# Side-chain changes in a minibinder against a DUF2288 family protein

The target is a DUF2288 family protein from Verrucomicrobiaceae. The site spans helices, strands and loops, with aromatic and aliphatic surfaces bordered by charged side chains.

Target sequence: MSGPDDDKLRYQMLGDDGLTEEERLKKYTGPVSYDYLLGPLRNGVLVVVHEALDLAEVGMAFIRDDRKRVQAWLDEELLVKADEETFEKREGPEAYTAVVVSPFVLVR

The 85-residue starting binder: SKSLAEELEEEIQDVYEFAKEEPDEDDEEVIEEVEDKLEQIEDDMYEAKDEFDEFEQKIFLAQIEEVYFLLNSNYSKDIRDILKV

Predicted structure:
């Protein structure tokens, strides 16, 4: 479908692009500003990753749907679901580093 | 005023909040309305594609994917359960 009114297939399921999990993680990690985190924050899917953790390791656990590992980090408060009331605003286009593992956005 | 990217994010948020907070509506009418809104959002994303980079687009797509998930009660992911309590 290559016409000017092409309204299907523009949405592409995240992670359905033939990449290995490691390649996907690298592609789905990047710098962002606060404004792009407001949606995930309001939706309750923004997860703050403690500085003691390796963001890539956490991202991989989310990609693999590793419930036990993620639960353990939550129990230790090394992962915390962000709260609109307390989430710190930082200025700048690259104020945060985030990993997208749909529907979640992991942030530091 | 707002950029197109900011307007797009607000559209996505409105649909997401609607799909999440209206569980007792007529399912058929809710599903159709959400799907119509998602089609408009996809059109708007296409029109605004030059205002955000590829990674920023993934953040928007993750939100859209969650809306589709909310419409499909048979889809689940274990981590979603432990984070959405």
């Amino acid at each position: 479908m290559s016409g000017p009114d092409d309204d299907k297939l523009r949405y592409q399921m995240l992670g359905d692009d033939g990449l290995t999990e490691e390649e996907r993680l690298k592609k789905y990690t990047g710098p962002v500003s606060y404004d792009y985190l407001l949606g995930p924050l309001r939706n309750g899917v923004l997860v703050v990753v403690h500085e003691a953790l390796d963001l890539a390791e956490v991202g991989m656990a989310f990609i693999r749907d590793d419930r036990k590992r993620v639960q353990a980090w939550l129990d230790e408060e090394l992962l915390v679901k962000a709260d609109e009331e307390t989430f710190e605003k930082r200025e700048g286009p690259e104020a945060y580093t985030a990993v997208v593992v749909s529907p979640f956005v992991l942030v530091r | 005023s707002k950029s197109l990217a900011e307007e797009l994010e607000e559209e996505i948020q409105d649909v997401y909040e609607f799909a999440k907070e209206e569980p007792d509506e007529d399912d058929e009418e809710v599903i159709e309305e959400v799907e119509d809104k998602l089609e408009q959002i996809e059109d708007d994303m296409y029109e605004a594609k030059d205002e955000f980079d590829e990674f920023e687009q993934k953040i928007f797509l993750a939100q859209i994917e969650e809306v589709y998930f909310l419409l499909n009660s048979n889809y689940s992911k274990d981590i979603r359960d432990i984070l959405k309590v």

Every structure and binding effect described here was predicted by computation, not measured.

In the starting model, binder helix 3 laid F55 and I59 against the target around Y28, V32, Y36 and P40. Helix 4 set I79, I82 and L83 against a second patch, formed by target F62, V70, L74 and F104. Helix 1 reached target R42 and N43, while helix 2 met target R10.

Each candidate was made from, and compared with, the best design so far, which I call the reference. All changes were in the binder.

## Q13D

Putting aspartate at position 13 of helix 1 was expected to hurt binding a great deal. The glutamine had rested against target R42 and hydrogen-bonded to target N43, whereas the aspartate could not be placed reliably. An acid near an arginine sounds attractive, but aspartate is shorter and lacks the amide's hydrogen-bond donor, so it may have been unable to serve the same partners.

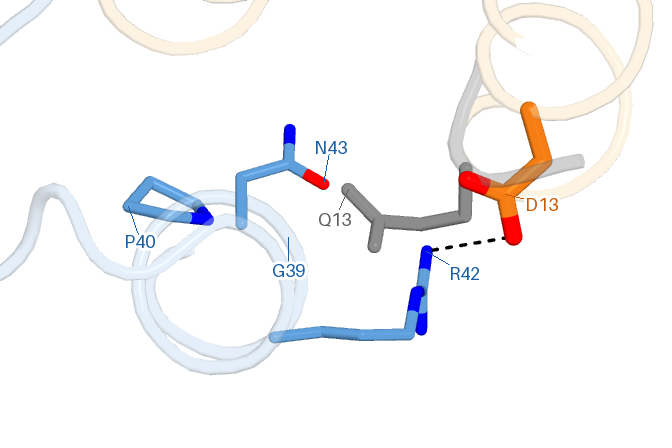
Q13D beside target R42 and N43, with the old side chain in gray, the new one in orange and target residues in blue. Here and below, any dashes link polar atoms that lie close in one sampled model; the text counts only contacts that most of the models share.

## Q63M

Q63M, in helix 3, was expected to hurt. Glutamine had lain against target G39, and the model gave methionine no dependable position. A polar tip may suit this spot better than a hydrophobic one, though there were no clear new contacts to support that reading. The starting design remained the reference.

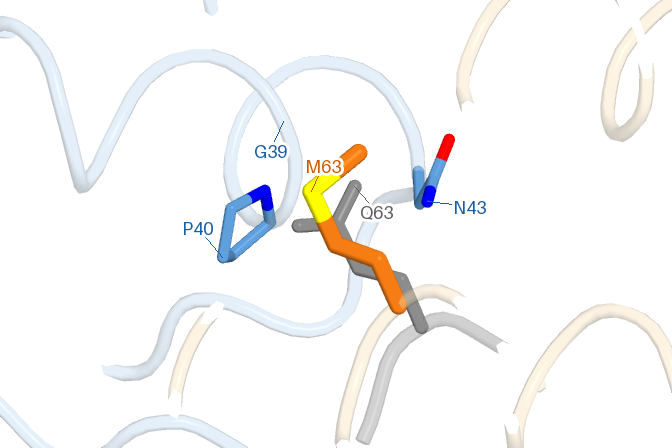
Q63M with target G39, P40 and N43.

## K77S

Serine at position 77, in the loop before helix 4, was expected to help, and this candidate became the reference. Lysine had leaned on target D65, which serine only grazed. Farther away, binder E39 gained a salt bridge to target R10 and binder E42 packed against the same arginine, while binder K58 lost target L14. Serine often favors the start of a helix and might have settled helix 4, but the local contacts did not explain the gain.

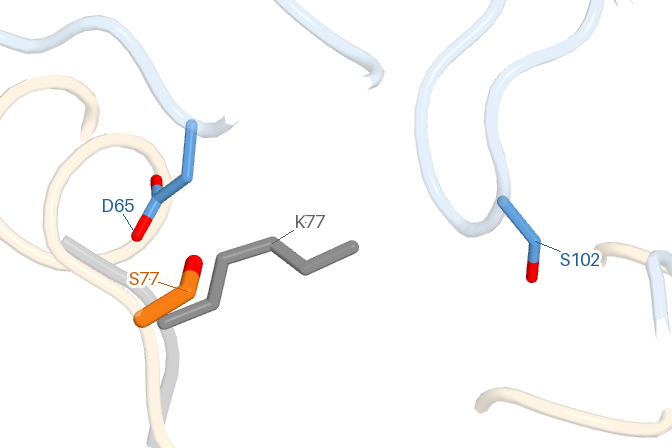
K77S with target D65 and S102.

## D78L

The neighboring change, D78L in helix 4, was expected to hurt. Aspartate had a mixed environment, forming a salt bridge with target R67 while sitting near the like charge of target D65. Leucine kept the backbone hydrogen bond to D65 and packed against both target residues, but could not pair with the arginine's charge. The salt bridge was probably worth more than the added packing and the relief from repulsion.

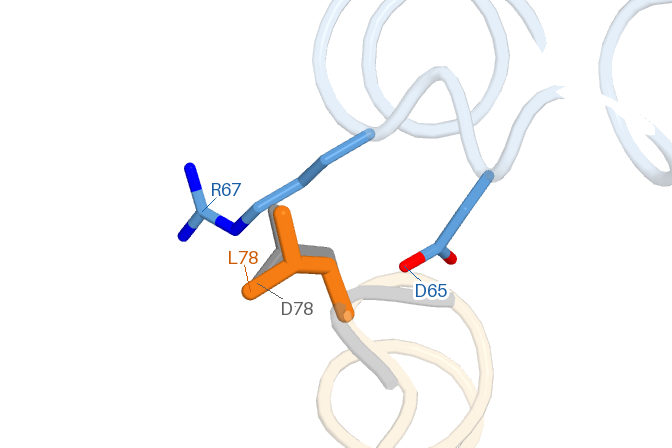
D78L with target D65 and R67.

## A5R

A5R in helix 1 was expected to help and was carried forward with K77S. Alanine had touched only target Y36. Arginine kept that contact and extended to target D35, packing against it and forming a salt bridge. Binder E6 also ceased to sit close to that aspartate. A better charge match likely outweighed the packing lost between binder E9 and target G39, and between binder E42 and target R10.

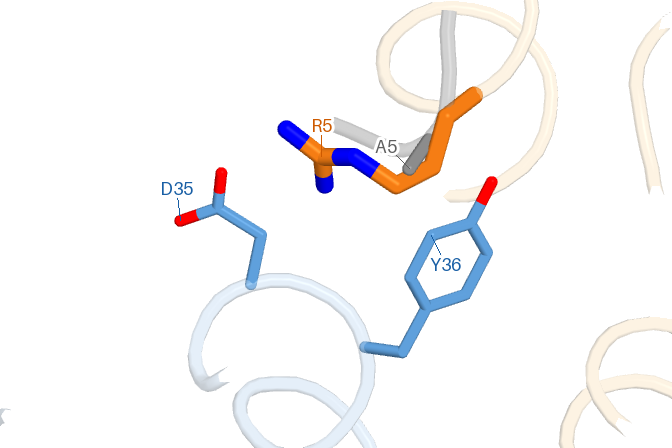
A5R with target D35 and Y36.

## L83M

Methionine in place of L83 in helix 4 was expected to help, so it joined the reference. Leucine had contacted target F62, L74 and F104. Methionine kept the last two, gave up F62 and added packing against target V47 and K81, with the backbone hydrogen bond to K81 intact. Its longer, unbranched chain may have followed this hydrophobic surface more easily. Binder E42 also picked up target L9.

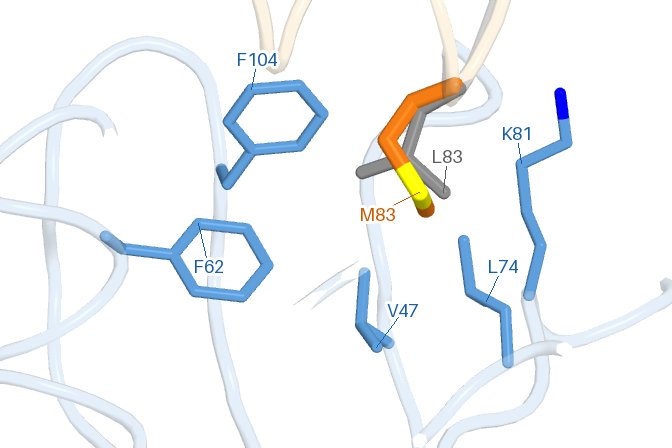
L83M among target V47, F62, L74, K81 and F104.

## A62H

In the middle of helix 3, A62H was expected to hurt badly. Alanine had sat against target S102. Histidine instead reached target V100, P103 and V105 and hydrogen-bonded to the P103 backbone, while binder I59 shifted from target V32 to V105. That shift suggests the ring was too bulky to fit without disturbing the helix's seating. A residue can gain contacts while the design as a whole loses out.

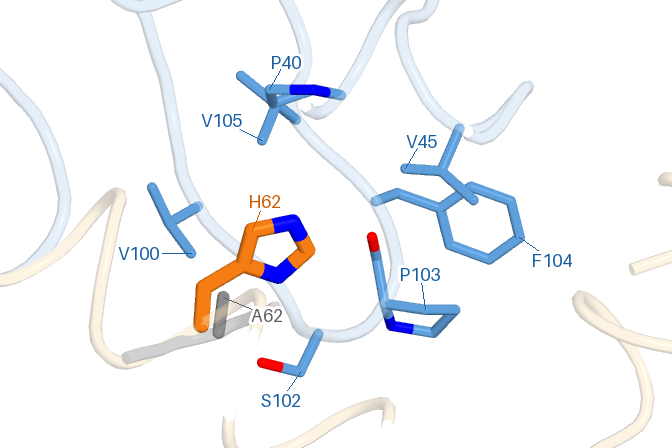
A62H with target V100, S102, P103 and V105.

## R5L

Replacing the new arginine with leucine, R5L, was expected to hurt. Leucine still packed against target D35 and Y36, but the salt bridge to D35 was gone. A new salt bridge from binder E9 to target R42 and a hydrogen bond from binder E56 to target Y36 did not make up the difference. Since arginine outperformed both alanine and leucine, its charge was the likely advantage, and it stayed.

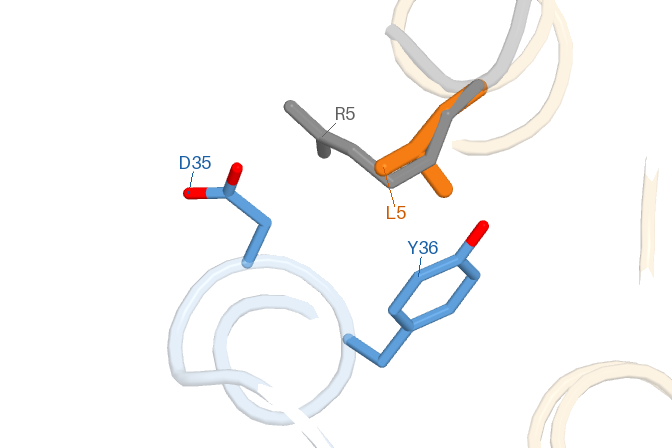
R5L with target D35 and Y36.

## Y16I

The helix 1 change Y16I was expected to hurt. Tyrosine had rested on target N43, which the shorter, branched isoleucine scarcely reached, so the ring's reach probably mattered. Contacts with the target's N-terminal stretch also shifted: binder Y68 replaced binder E42 against target L9, and binder Y46 lost target K8.

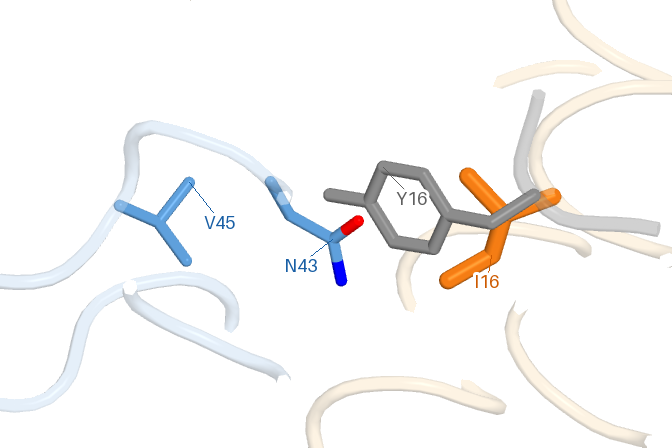
Y16I with target N43 and V45.

## E56Y

Tyrosine at position 56 of helix 3 was expected to hurt. Both the old glutamate and the new ring packed against target Y36, but their surroundings differed. Binder D53 gained packing and a hydrogen bond with that tyrosine, and binder E9 paired with target R42, while binder R5 lost its packing on target D35 and Y36. The extra ring may have crowded an already well-occupied spot.

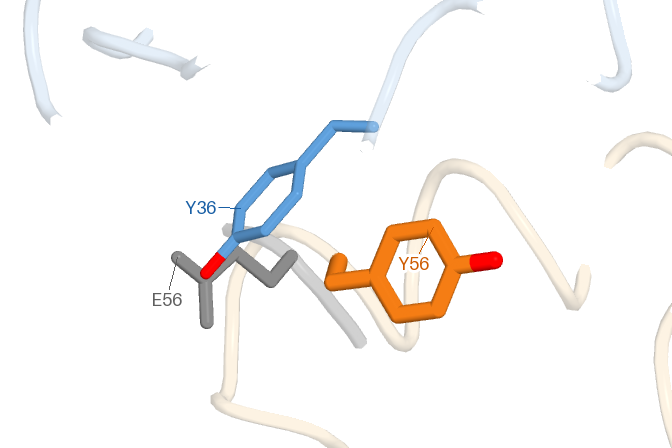
E56Y beside target Y36.

## I82R

I82R in helix 4 was expected to hurt severely. Isoleucine had nestled among target R67, V70, Q71 and L74, and arginine exchanged all that packing for a hydrogen bond to Q71. The salt bridge between binder D78 and target R67 disappeared too. The likely trouble was losing a hydrophobic anchor while bringing a positive charge close to a target arginine.

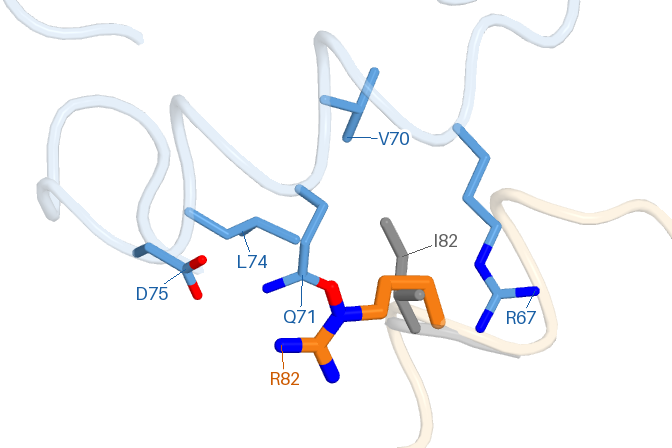
I82R with target R67, V70, Q71 and L74.

## E9R

Reversing a helix 1 charge with E9R was expected to hurt a lot. Glutamate had only brushed target G39. Arginine packed against target D35, while binder R5 lost its own packing there, so the two arginines may have competed. Helix 1 gained hydrogen bonds to target Y36 and N43, but these did not rescue the candidate.

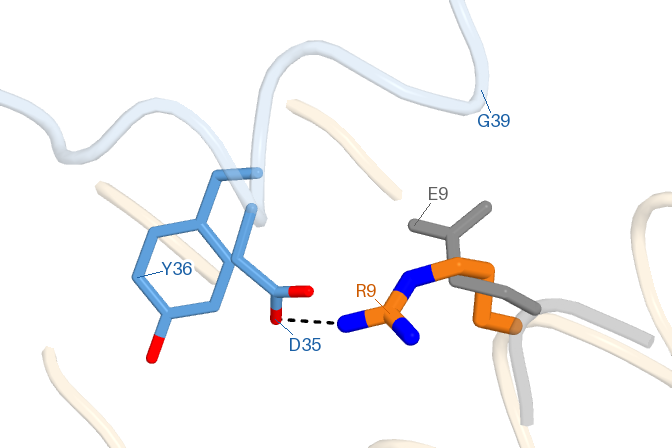
E9R with target D35, Y36 and G39.

## D78I

Isoleucine at position 78 was expected to hurt substantially. It preserved the backbone hydrogen bond to target D65 and the packing on target R67, but that arginine lost its salt bridges to both binder D78 and binder D81. Together with D78L, this pointed to the value of an acid here. The additional loss at D81 may explain why isoleucine's predicted penalty was larger.

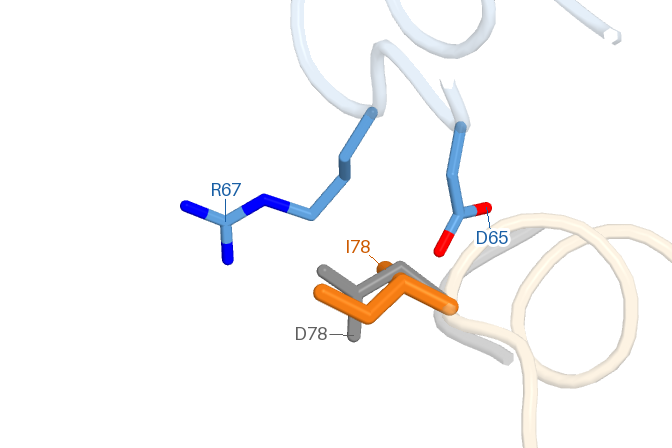
D78I with target D65 and R67.

## E42N

In helix 2, E42N was expected to hurt. Glutamate had packed against target L9 and hydrogen-bonded to its backbone. Asparagine made only glancing contact with target L9, R10 and Y11, and binder Y46 moved from target K8 to Y11. The shorter, neutral side chain seemed less able to hold this stretch of the target.

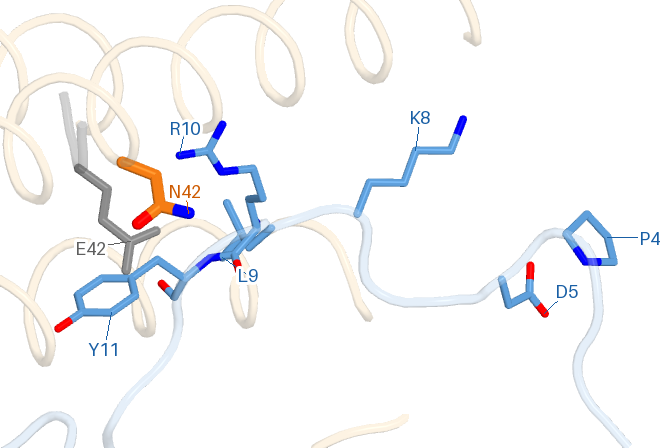
E42N with target K8, L9, R10 and Y11.

## E42L

Leucine at the same position was also expected to hurt. It packed against target R10 and M13 in place of L9, but its side chain could not supply glutamate's hydrogen bond, and binder Y46 again lost target K8. Both replacements gave up that hydrogen bond, making it a plausible reason for glutamate's advantage in this reference.

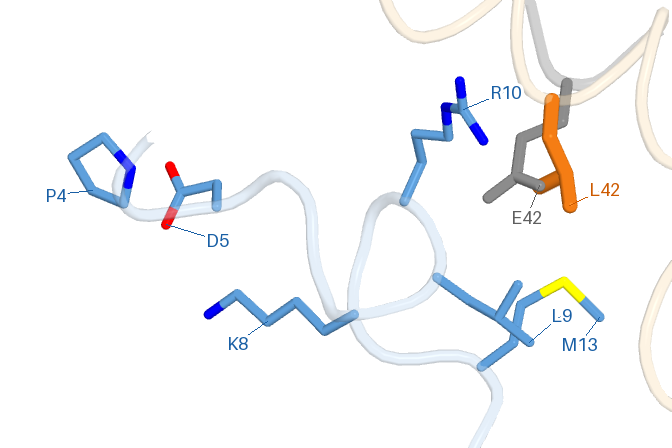
E42L with target K8, L9, R10 and M13.

## F60M

F60M in helix 3 was expected to hurt considerably. Methionine contacted target Y36, as phenylalanine had. Helix 2 lost packing on target K8 and L9, while other binder residues gained contacts with target Y36, P40 and N43. These exchanges did not account for so large an effect. The ring may have supported the binder's own fold, but that is a guess.

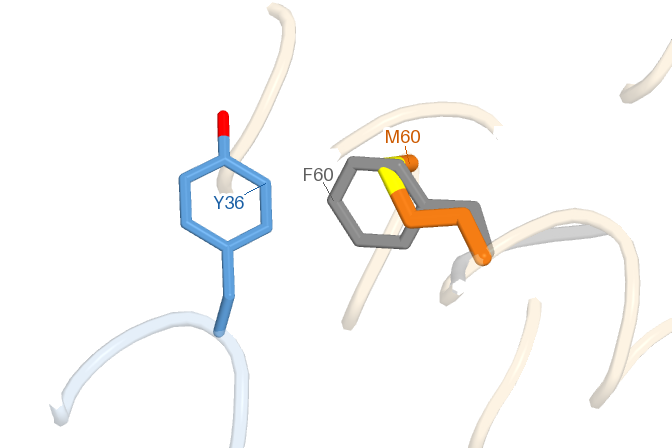
F60M beside target Y36.

## E9K

With lysine at position 9, the change was expected to hurt greatly. Glutamate's faint contact with target G39 became an equally faint one with target D35, and binder R5 again lost its packing on D35. A new salt bridge from binder E17 to target R42 did not compensate. Both positive replacements disturbed R5, one helical turn away, suggesting that local charge balance mattered more here than direct contact.

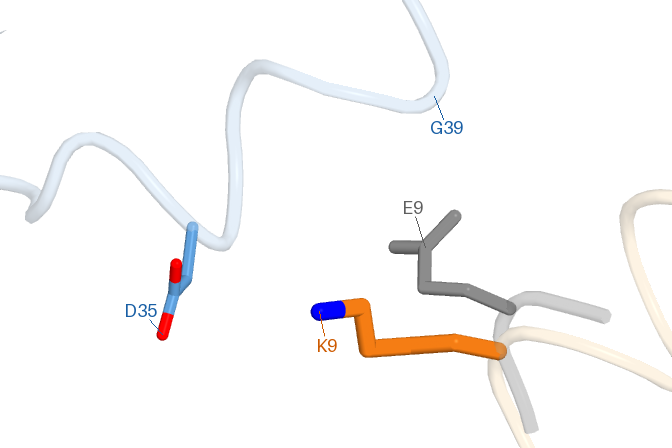
E9K with target D35 and G39.

## I64V

Trimming I64 to valine in helix 3 was expected to help, and this candidate became the reference. Neither side chain made a consistent contact with the target. Binder E51 gained a backbone hydrogen bond to target Y36, while binder F60 lost its packing there and binder Y46 lost target K8. The benefit was presumably indirect, perhaps a small adjustment in how the binder's helices fitted together.

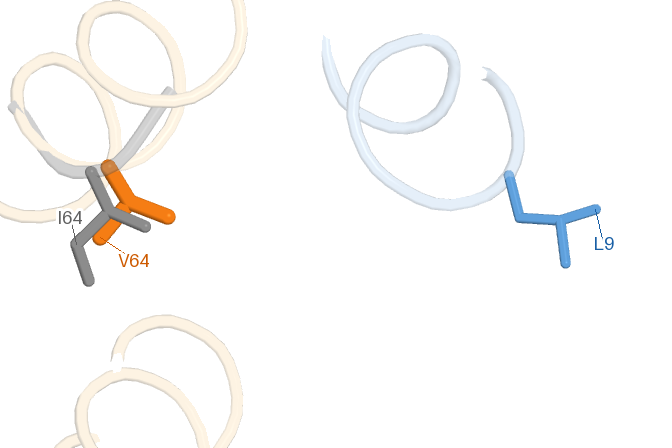
I64V with target L9.

## K58E

The charge reversal K58E in helix 3 was expected to hurt markedly and was not kept. Lysine had lain along target K27 and Y28 and hydrogen-bonded to the K27 backbone. Glutamate retained only the Y28 contact, and the bond from binder E51 to target Y36 vanished. A nearby target lysine might seem to invite an acid, but the useful partner was probably its backbone carbonyl, which needs a donor.

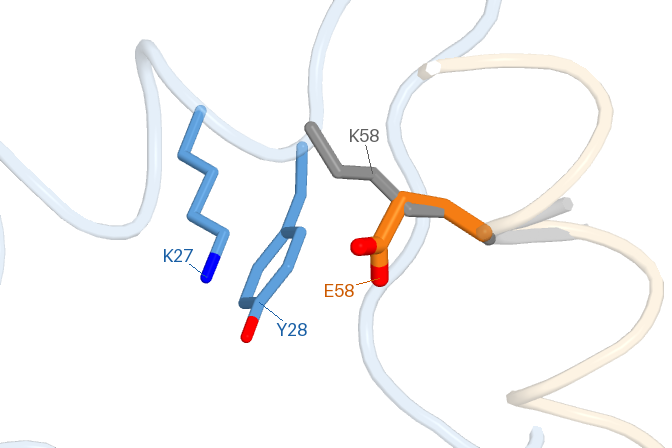
K58E with target K27 and Y28.

## The final design: A5R/I64V/K77S/L83M

The best design overall was the I64V candidate, carrying A5R/I64V/K77S/L83M. Together, these changes were expected to help binding greatly relative to the start, and the interface was modelled with confidence.

Final sequence: SKSLREELEEEIQDVYEFAKEEPDEDDEEVIEEVEDKLEQIEDDMYEAKDEFDEFEQKIFLAQVEEVYFLLNSNYSSDIRDIMKV

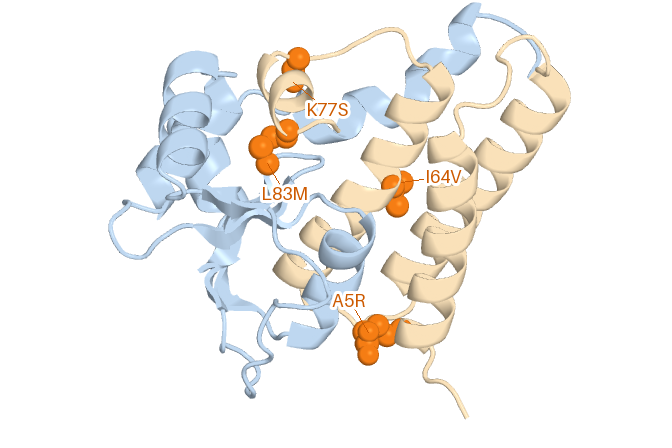
The final complex, with the target in pale blue, the binder in pale orange and the A5R/I64V/K77S/L83M side chains as orange spheres.

## What this target wants from a binder

The predictions favored two hydrophobic anchors. On helix 3, aromatic F55 covered target Y28 through V32, A98 and V100, with aliphatic I59 against target V32 and P40, although neither binder position was varied. On helix 4, I79, I82 and M83 shared the patch around target F62, V70, L74 and F104. Methionine was preferred to leucine at binder position 83, and isoleucine strongly to arginine at 82.

Around those anchors, the models favored specific polar partners: an acid at binder 78 for target R67, lysine at 58 for the target K27 backbone, and glutamines at 13 and 63 near target R42 and N43. Arginine was preferred at binder 5 beside target D35 and Y36, though the final model showed only its packing there, without the salt bridge.

The predictions also favored a small residue at binder 62, aromatic rings at 16 and 60, glutamates at 9, 42 and 56, valine at 64 and serine at 77. Several of these had little direct contact in the final model, so such positions should not be assumed free to change. The changes to avoid, by these predictions, were added bulk at 56 or 62, positive charge at 9 or 82, an acid at 13 or 58, and hydrophobic replacements that sacrificed a salt bridge or hydrogen bond.